User: The target is an AraC family transcriptional regulator from Lachnospiraceae.

Target sequence: MPDLTKHNIPVAVINIIEWIRLYYNQPLTVQELAEMFGYNPTYLSSLFKKYTGYPLINYINRTRIAISKNLLINDITLKVRTIGKLCGFQDEKLFMKVFKKIEGITPTQYRDTFSHKHMNR

Starting binder: SEEAIKAVQKLLEALKKAGRKANREMRAKGEENSPEGQKISEKINSLFAILFSLLYSLMGDDSIFFFFLNQ

Backbone model:
């Protein structure tokens, strides 16, 4: 059964996942999302973790990192700091820290390992 | 069409603003957990769900499964 609403997943959790998918590159806060969908921020974050496995802020960061991985390998002319900004990180150092925390390696190391153009040099 | 997708995206932004305003007003009155506050929150969430479903039907995506398919 592909319809997740039949598994009692709250509509708000689904809506937030979709909102993040579309707007990951913009400022997103737990407070703002909670207000948009009518929840207490602390309750929303724990509800989100219950159904997704991640606190809301961690889910936002993971979405941004997933997008950055595609950019790193598919457009090797984009500078790492530009990719971090395009994905919604406020500065390059934060992007580098979060990327390494999630992926275990730096964005440059990720690009060097998985880029076709790097492999053809 | 591309025009229809852009129109739905504009509706999403308008709903974001309206939803924040309505929920913030209910919280300021202490009514966020009242029947009226819950009905407003439910209506806002239902409208979001309709708009997302429409958007991904126009784009050809199954939005409900996107998160799980990319884990």

All structures and effects discussed here are computed, not measured.

In the binder's second helix, F52 packs against the target's N15, E18, W19 and L22. Is predicted binding worse or better with F52Y?

Expert: Much worse. Y52 hydrogen-bonds to the backbone of target N15 and W19 but stops packing on W19. The binder shifts, and its R27 loses a salt bridge to target E35. This patch probably suits a wholly nonpolar ring. The starting binder remains the parent.

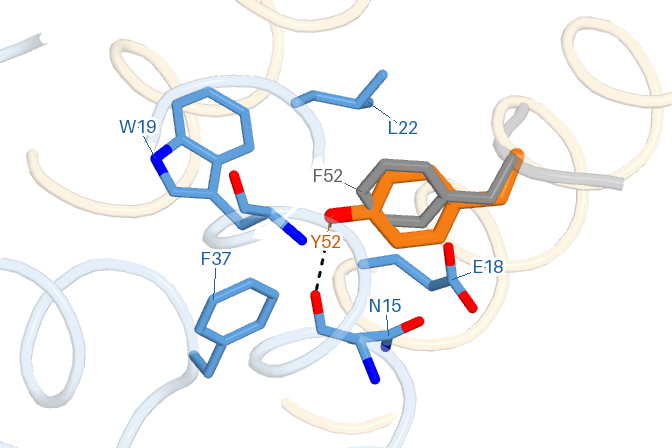
F52Y beside target N15, E18, W19, L22 and F37, with the old side chain gray, the new one orange and target residues blue. Throughout, dashed lines are the polar contacts of just the one model drawn; the text counts only contacts that most of the models share.

User: N45, on the same helix, packs on target A12 and F37 and hydrogen-bonds to N15 and the F37 backbone. What does N45D do to predicted affinity?

Expert: It reduces it. D45 keeps only its backbone hydrogen bond to target N15. Aspartate lacks asparagine's side-chain hydrogen donor, which likely matters next to the backbone carbonyl of F37.

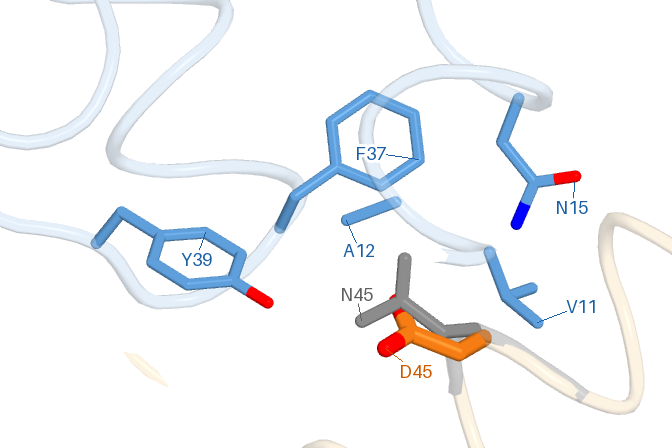
N45D with target V11, A12, N15, F37 and Y39.

User: K16, in the first helix, lies against target W19 and M36 and forms a salt bridge with E32. Does predicted binding rise after K16L?

Expert: No, it falls sharply, and the binder has no reliable placement. Lysine offers a greasy stem and a charged tip, and leucine presumably cannot do both jobs.

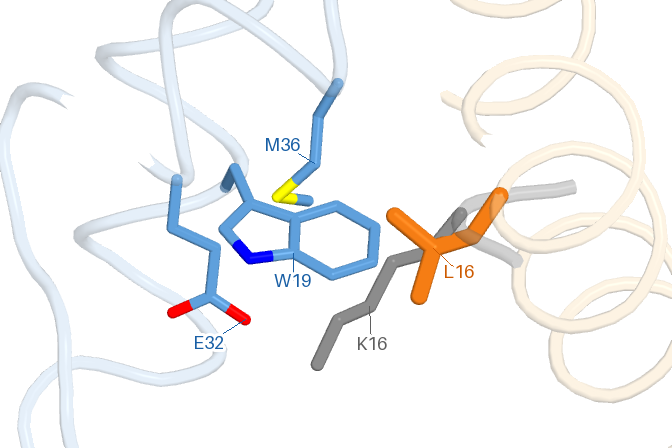
K16L with target W19, E32 and M36.

User: G19, also in the first helix, only grazes target E35 and M36. How would you sum up the modelled effect of G19D?

Expert: A steep decline, with no dependable bound arrangement. There may be little room for a side chain here, and target E35 could repel the added negative charge.

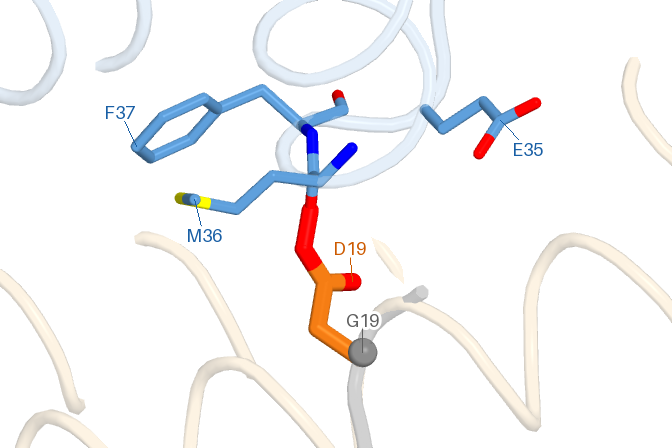
G19D with target E35, M36 and F37.

User: I44, in the second helix, just brushes target M36. Will I44L let the binder engage more strongly?

Expert: No, less strongly, by the prediction. L44 brushes M36 just as lightly, so the contacts do not explain the drop.

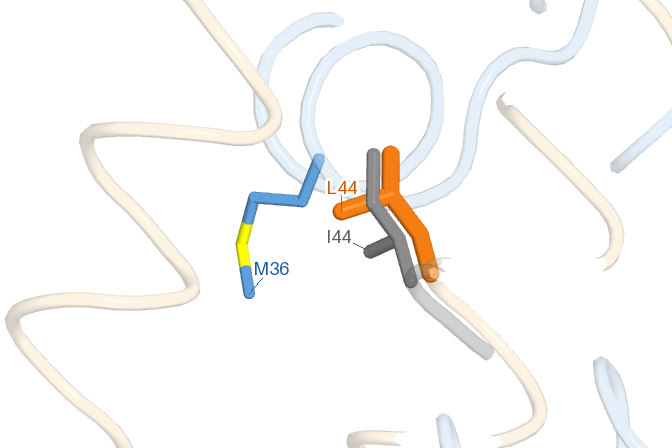
I44L with target M36.

User: One turn along, F48 rests on target N15, W19, M36 and F37. What would you expect from F48Q?

Expert: Expect much weaker binding. The prediction no longer settles on a pose. Polar glutamine is probably a poor substitute for a ring covering this largely hydrophobic surface.

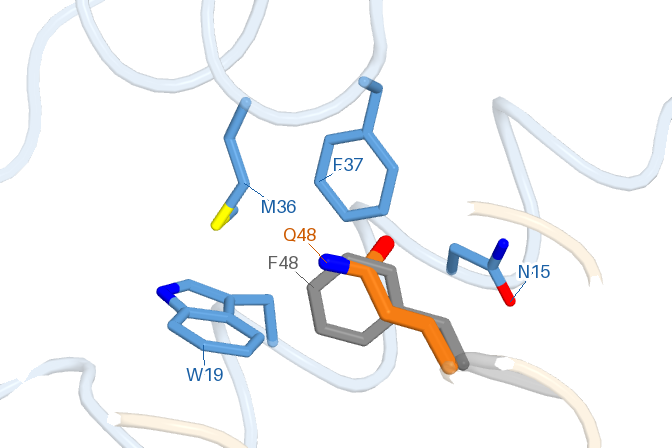
F48Q with target N15, W19, M36 and F37.

User: F66, in the binder's tail, has no lasting contact with the target. Is predicted binding worse or better with F66L?

Expert: Neither; it is about the same. L66 makes no lasting contact either, so the position seems to contribute little. The parent stays as it is.

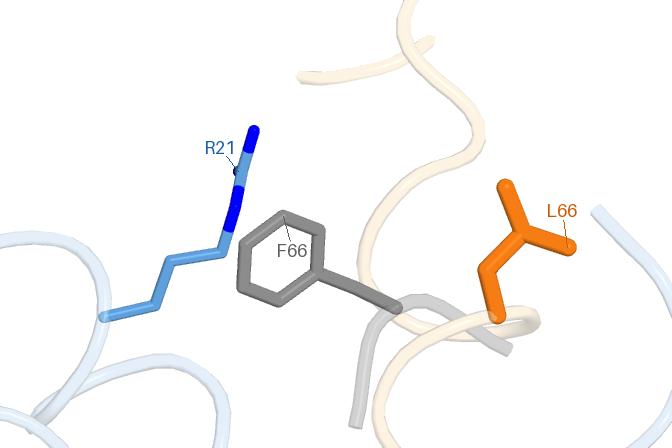
F66L with target R21.

User: I64, also in the tail, packs against target L4. What does I64V do to predicted affinity?

Expert: It leaves it about level. V64 is off L4 and skims target R21, which gains a hydrogen bond from binder Y56. The L4 contact appears dispensable. The edit is not kept.

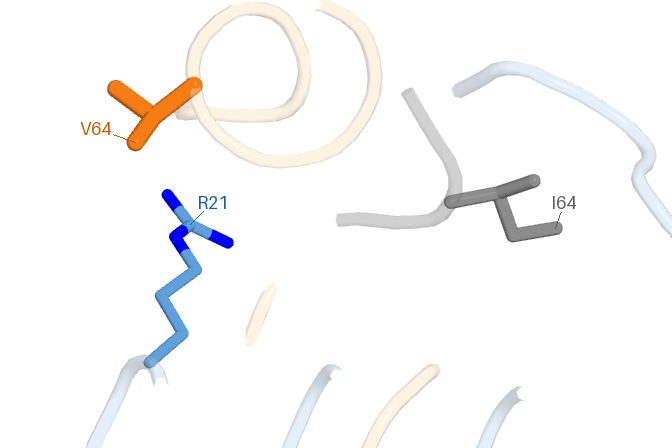
I64V with target R21, the old binder laid onto the new pose.

User: F52 covers target N15, E18, W19 and L22, while loop residue D61 forms a salt bridge with target R21. Does predicted binding rise after F52N/D61S?

Expert: No, it falls a long way. The binder sits differently, with N52 hydrogen-bonding to target N25 and S61 to target D75. Losing the ring is a plausible cause, but the salt bridge goes too, and the effects cannot be separated.

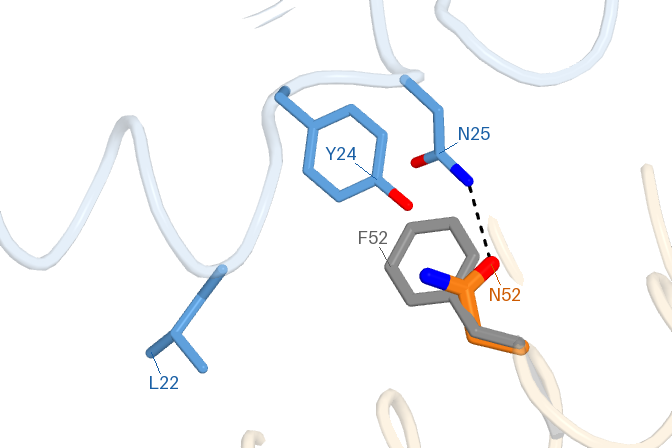
F52N with target L22, Y24 and N25, the old binder laid onto the new pose.

User: Back to N45, which touches target A12, N15 and F37. What is the modelled consequence of N45Q?

Expert: Decline. Q45 keeps most contacts and reaches target Y39, but loses the side-chain hydrogen bond to N15. Aspartate loses that bond too, suggesting that asparagine's length and amide both suit this spot.

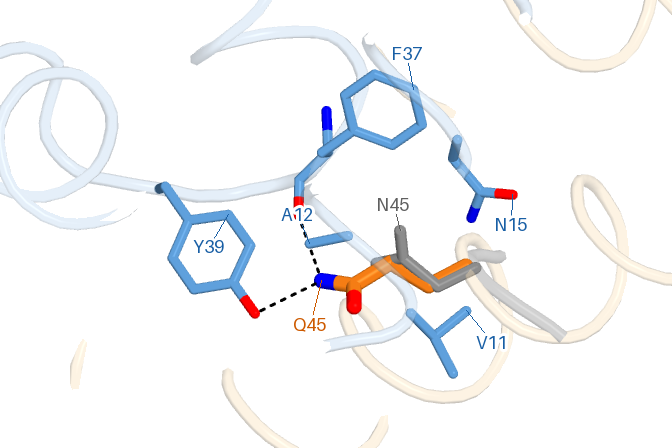
N45Q with target V11, A12, N15, F37 and Y39.

User: Will F52T, replacing the ring that lies on target N15, E18, W19 and L22, let the binder engage more strongly?

Expert: No, the prediction is for weaker binding. T52 packs only on E18. Other contacts rearrange, and binder K16 trades its salt bridge with target E32 for a hydrogen bond to Q26. Threonine is probably too small to cover the patch.

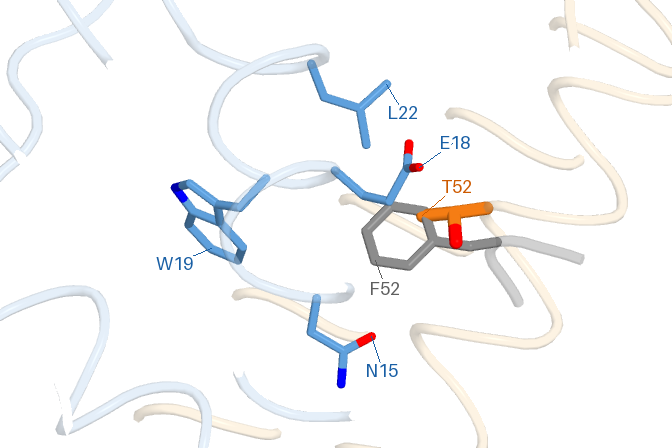
F52T with target N15, E18, W19 and L22.

User: E13, in the first helix, packs on and hydrogen-bonds to target Y23. L55, in the second, packs on target L22. What would you expect from E13R/L55D?

Expert: Expect far weaker binding, with no trustworthy pose. Putting a charge against the nonpolar L22 is likely costly, though either edit could be responsible.

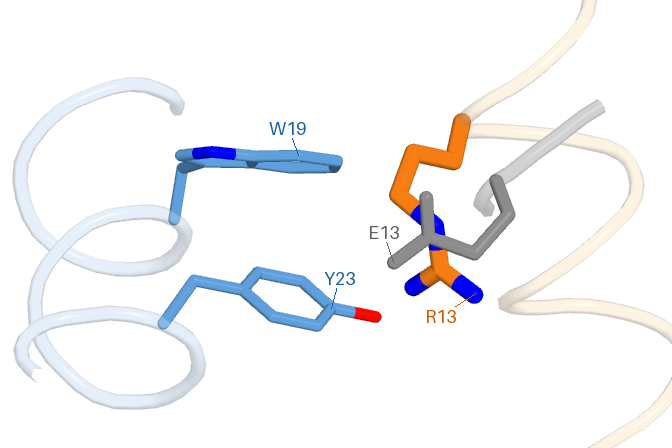
E13R with target W19 and Y23, the variant laid onto the parent's pose.

User: Y56, in the second helix, packs on target E18 and hydrogen-bonds to it. Is predicted binding worse or better with Y56R?

Expert: Better. R56 forms a salt bridge with E18, and that charge pairing probably drives the gain. It comes even though binder R27 loses its salt bridge to target E35, S41 its hydrogen bond to the F37 backbone, and F65 its packing on L4. This design becomes the parent.

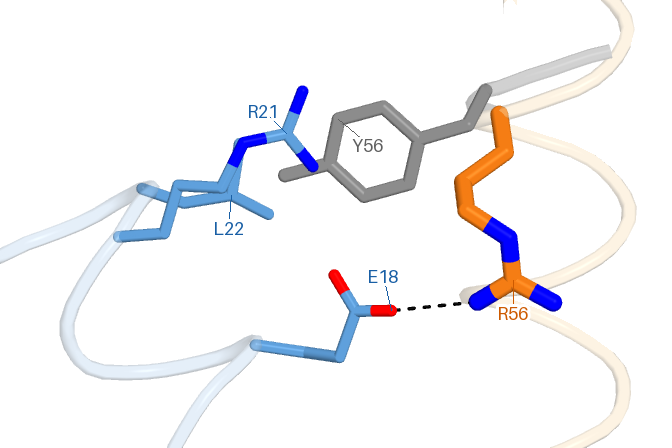
Y56R with target E18, R21 and L22.

User: In this parent, N45 still touches target A12, N15 and F37, while F65 in the tail has no stable contact. What does N45H/F65Q do to predicted affinity?

Expert: It reduces it greatly. Yet H45 keeps the same kinds of contact as asparagine, and Q65 holds nothing steadily. The contacts leave the loss unexplained, and neither edit can be singled out.

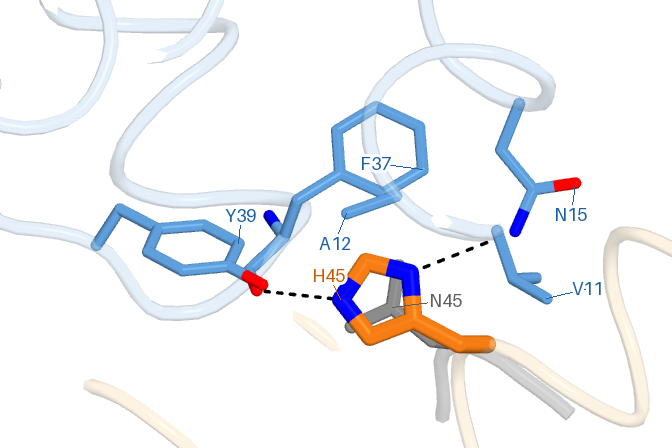
N45H with target V11, A12, N15, F37 and Y39.

User: N23, in the first helix, hydrogen-bonds to the backbone of target E35 and M36 and packs on G38. F48 sits on target N15, W19, M36 and F37. Does predicted binding rise after N23H/F48M?

Expert: No, it drops steeply. H23 packs on E35 and G38 without the backbone bonds, and M48 no longer packs on M36. Binder N45 also loses its bond to the F37 backbone. Both edits may loosen the grip on the end of this target helix, but their shares are unknown.

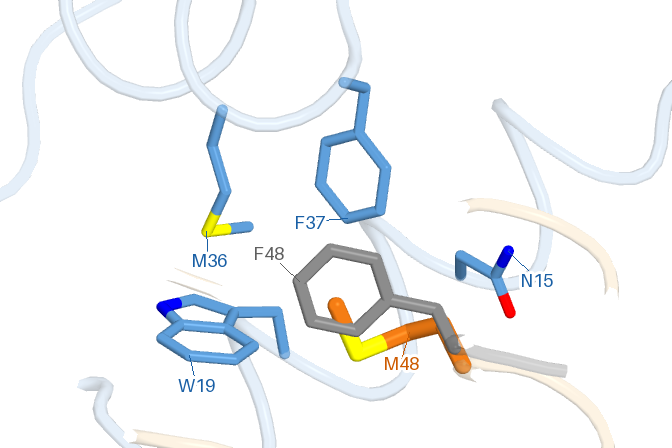
F48M with target N15, W19, M36 and F37.

User: R20, in the first helix, packs on target E32, E35 and M36, forming salt bridges with both glutamates. S41, in the second, now only grazes target F37 and G38. How would you sum up the modelled effect of R20I/S41R?

Expert: An improvement. I20 gives up the salt bridges but still packs on E35 and M36, and binder R27 pairs with E35 again. R41 hydrogen-bonds to the backbone of target G38 and packs on G38 and Y39. Its longer reach into that loop may help, though neither edit is seen alone. Both join Y56R in the new parent.

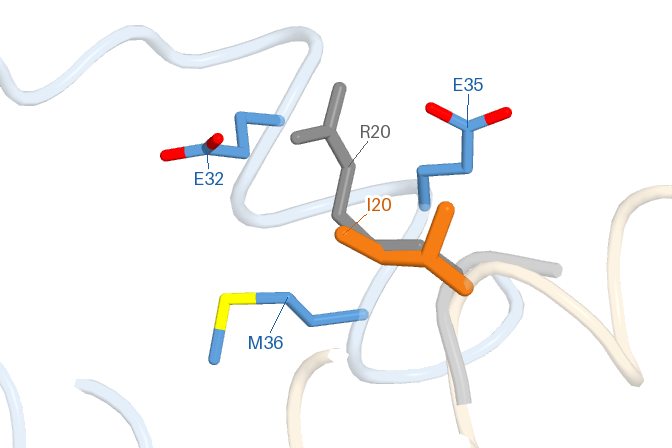
R20I with target E32, E35 and M36.

User: E13 hydrogen-bonds to target Y23, and S63 in the tail has no persistent contact. Will E13Q/S63E let the binder engage more strongly?

Expert: No, about as strongly, according to the prediction. Q13 only brushes target W19 and Y23, and E63 finds no steady partner. The Y23 hydrogen bond seems nonessential, unless the edits offset each other. Neither is kept.

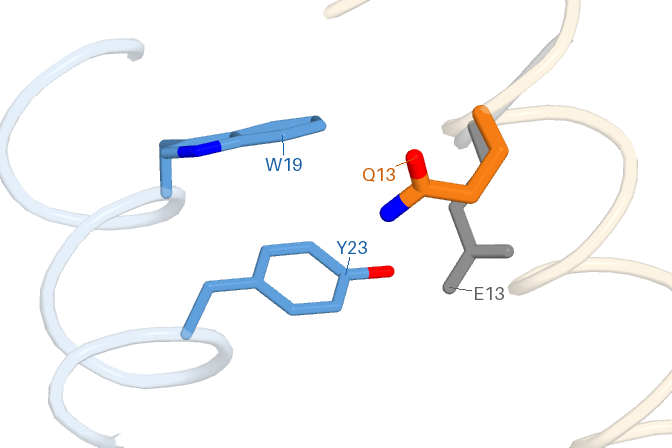
E13Q with target W19 and Y23.

User: Which design is best overall?

Expert: The one carrying R20I/S41R/Y56R. It is predicted to bind far better than the starting binder, with a confidently modelled interface.

Its sequence: SEEAIKAVQKLLEALKKAGIKANREMRAKGEENSPEGQKIREKINSLFAILFSLLRSLMGDDSIFFFFLNQ

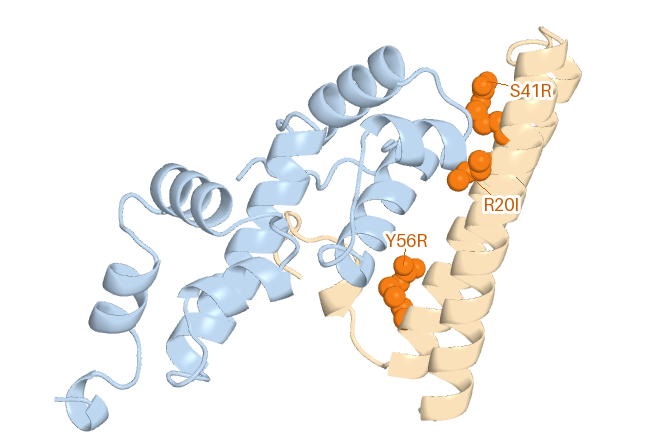
The whole final complex, with the target pale blue, the binder pale orange and side chains that differ from the start as orange spheres.

User: What does this target want from a binder?

Expert: The predictions favor phenylalanines at binder positions 48 and 52, covering target N15, W19, L22, M36 and F37. They favor asparagine at 45, bonding to target N15 and the F37 backbone, and positive side chains at 16 and 56, paired with target E32 and E18. Glycine at 19 and isoleucine at 44 fare better than the one alternative seen for each.

Isoleucine at 20 and arginine at 41 are favored as a pair, along target E35 and M36 and the loop at G38 and Y39. Binder N23 and L55 look worth keeping, though each is changed only alongside another edit. Tail positions 63, 64 and 66 appear tolerant of the changes tried.

The predictions argue against smaller or more polar residues at 48 and 52, aspartate at 19 or 45, and removing the charge at 16. They also warn against trusting new hydrogen bonds alone: Y52 and Q45 both make them, and both are predicted to weaken binding.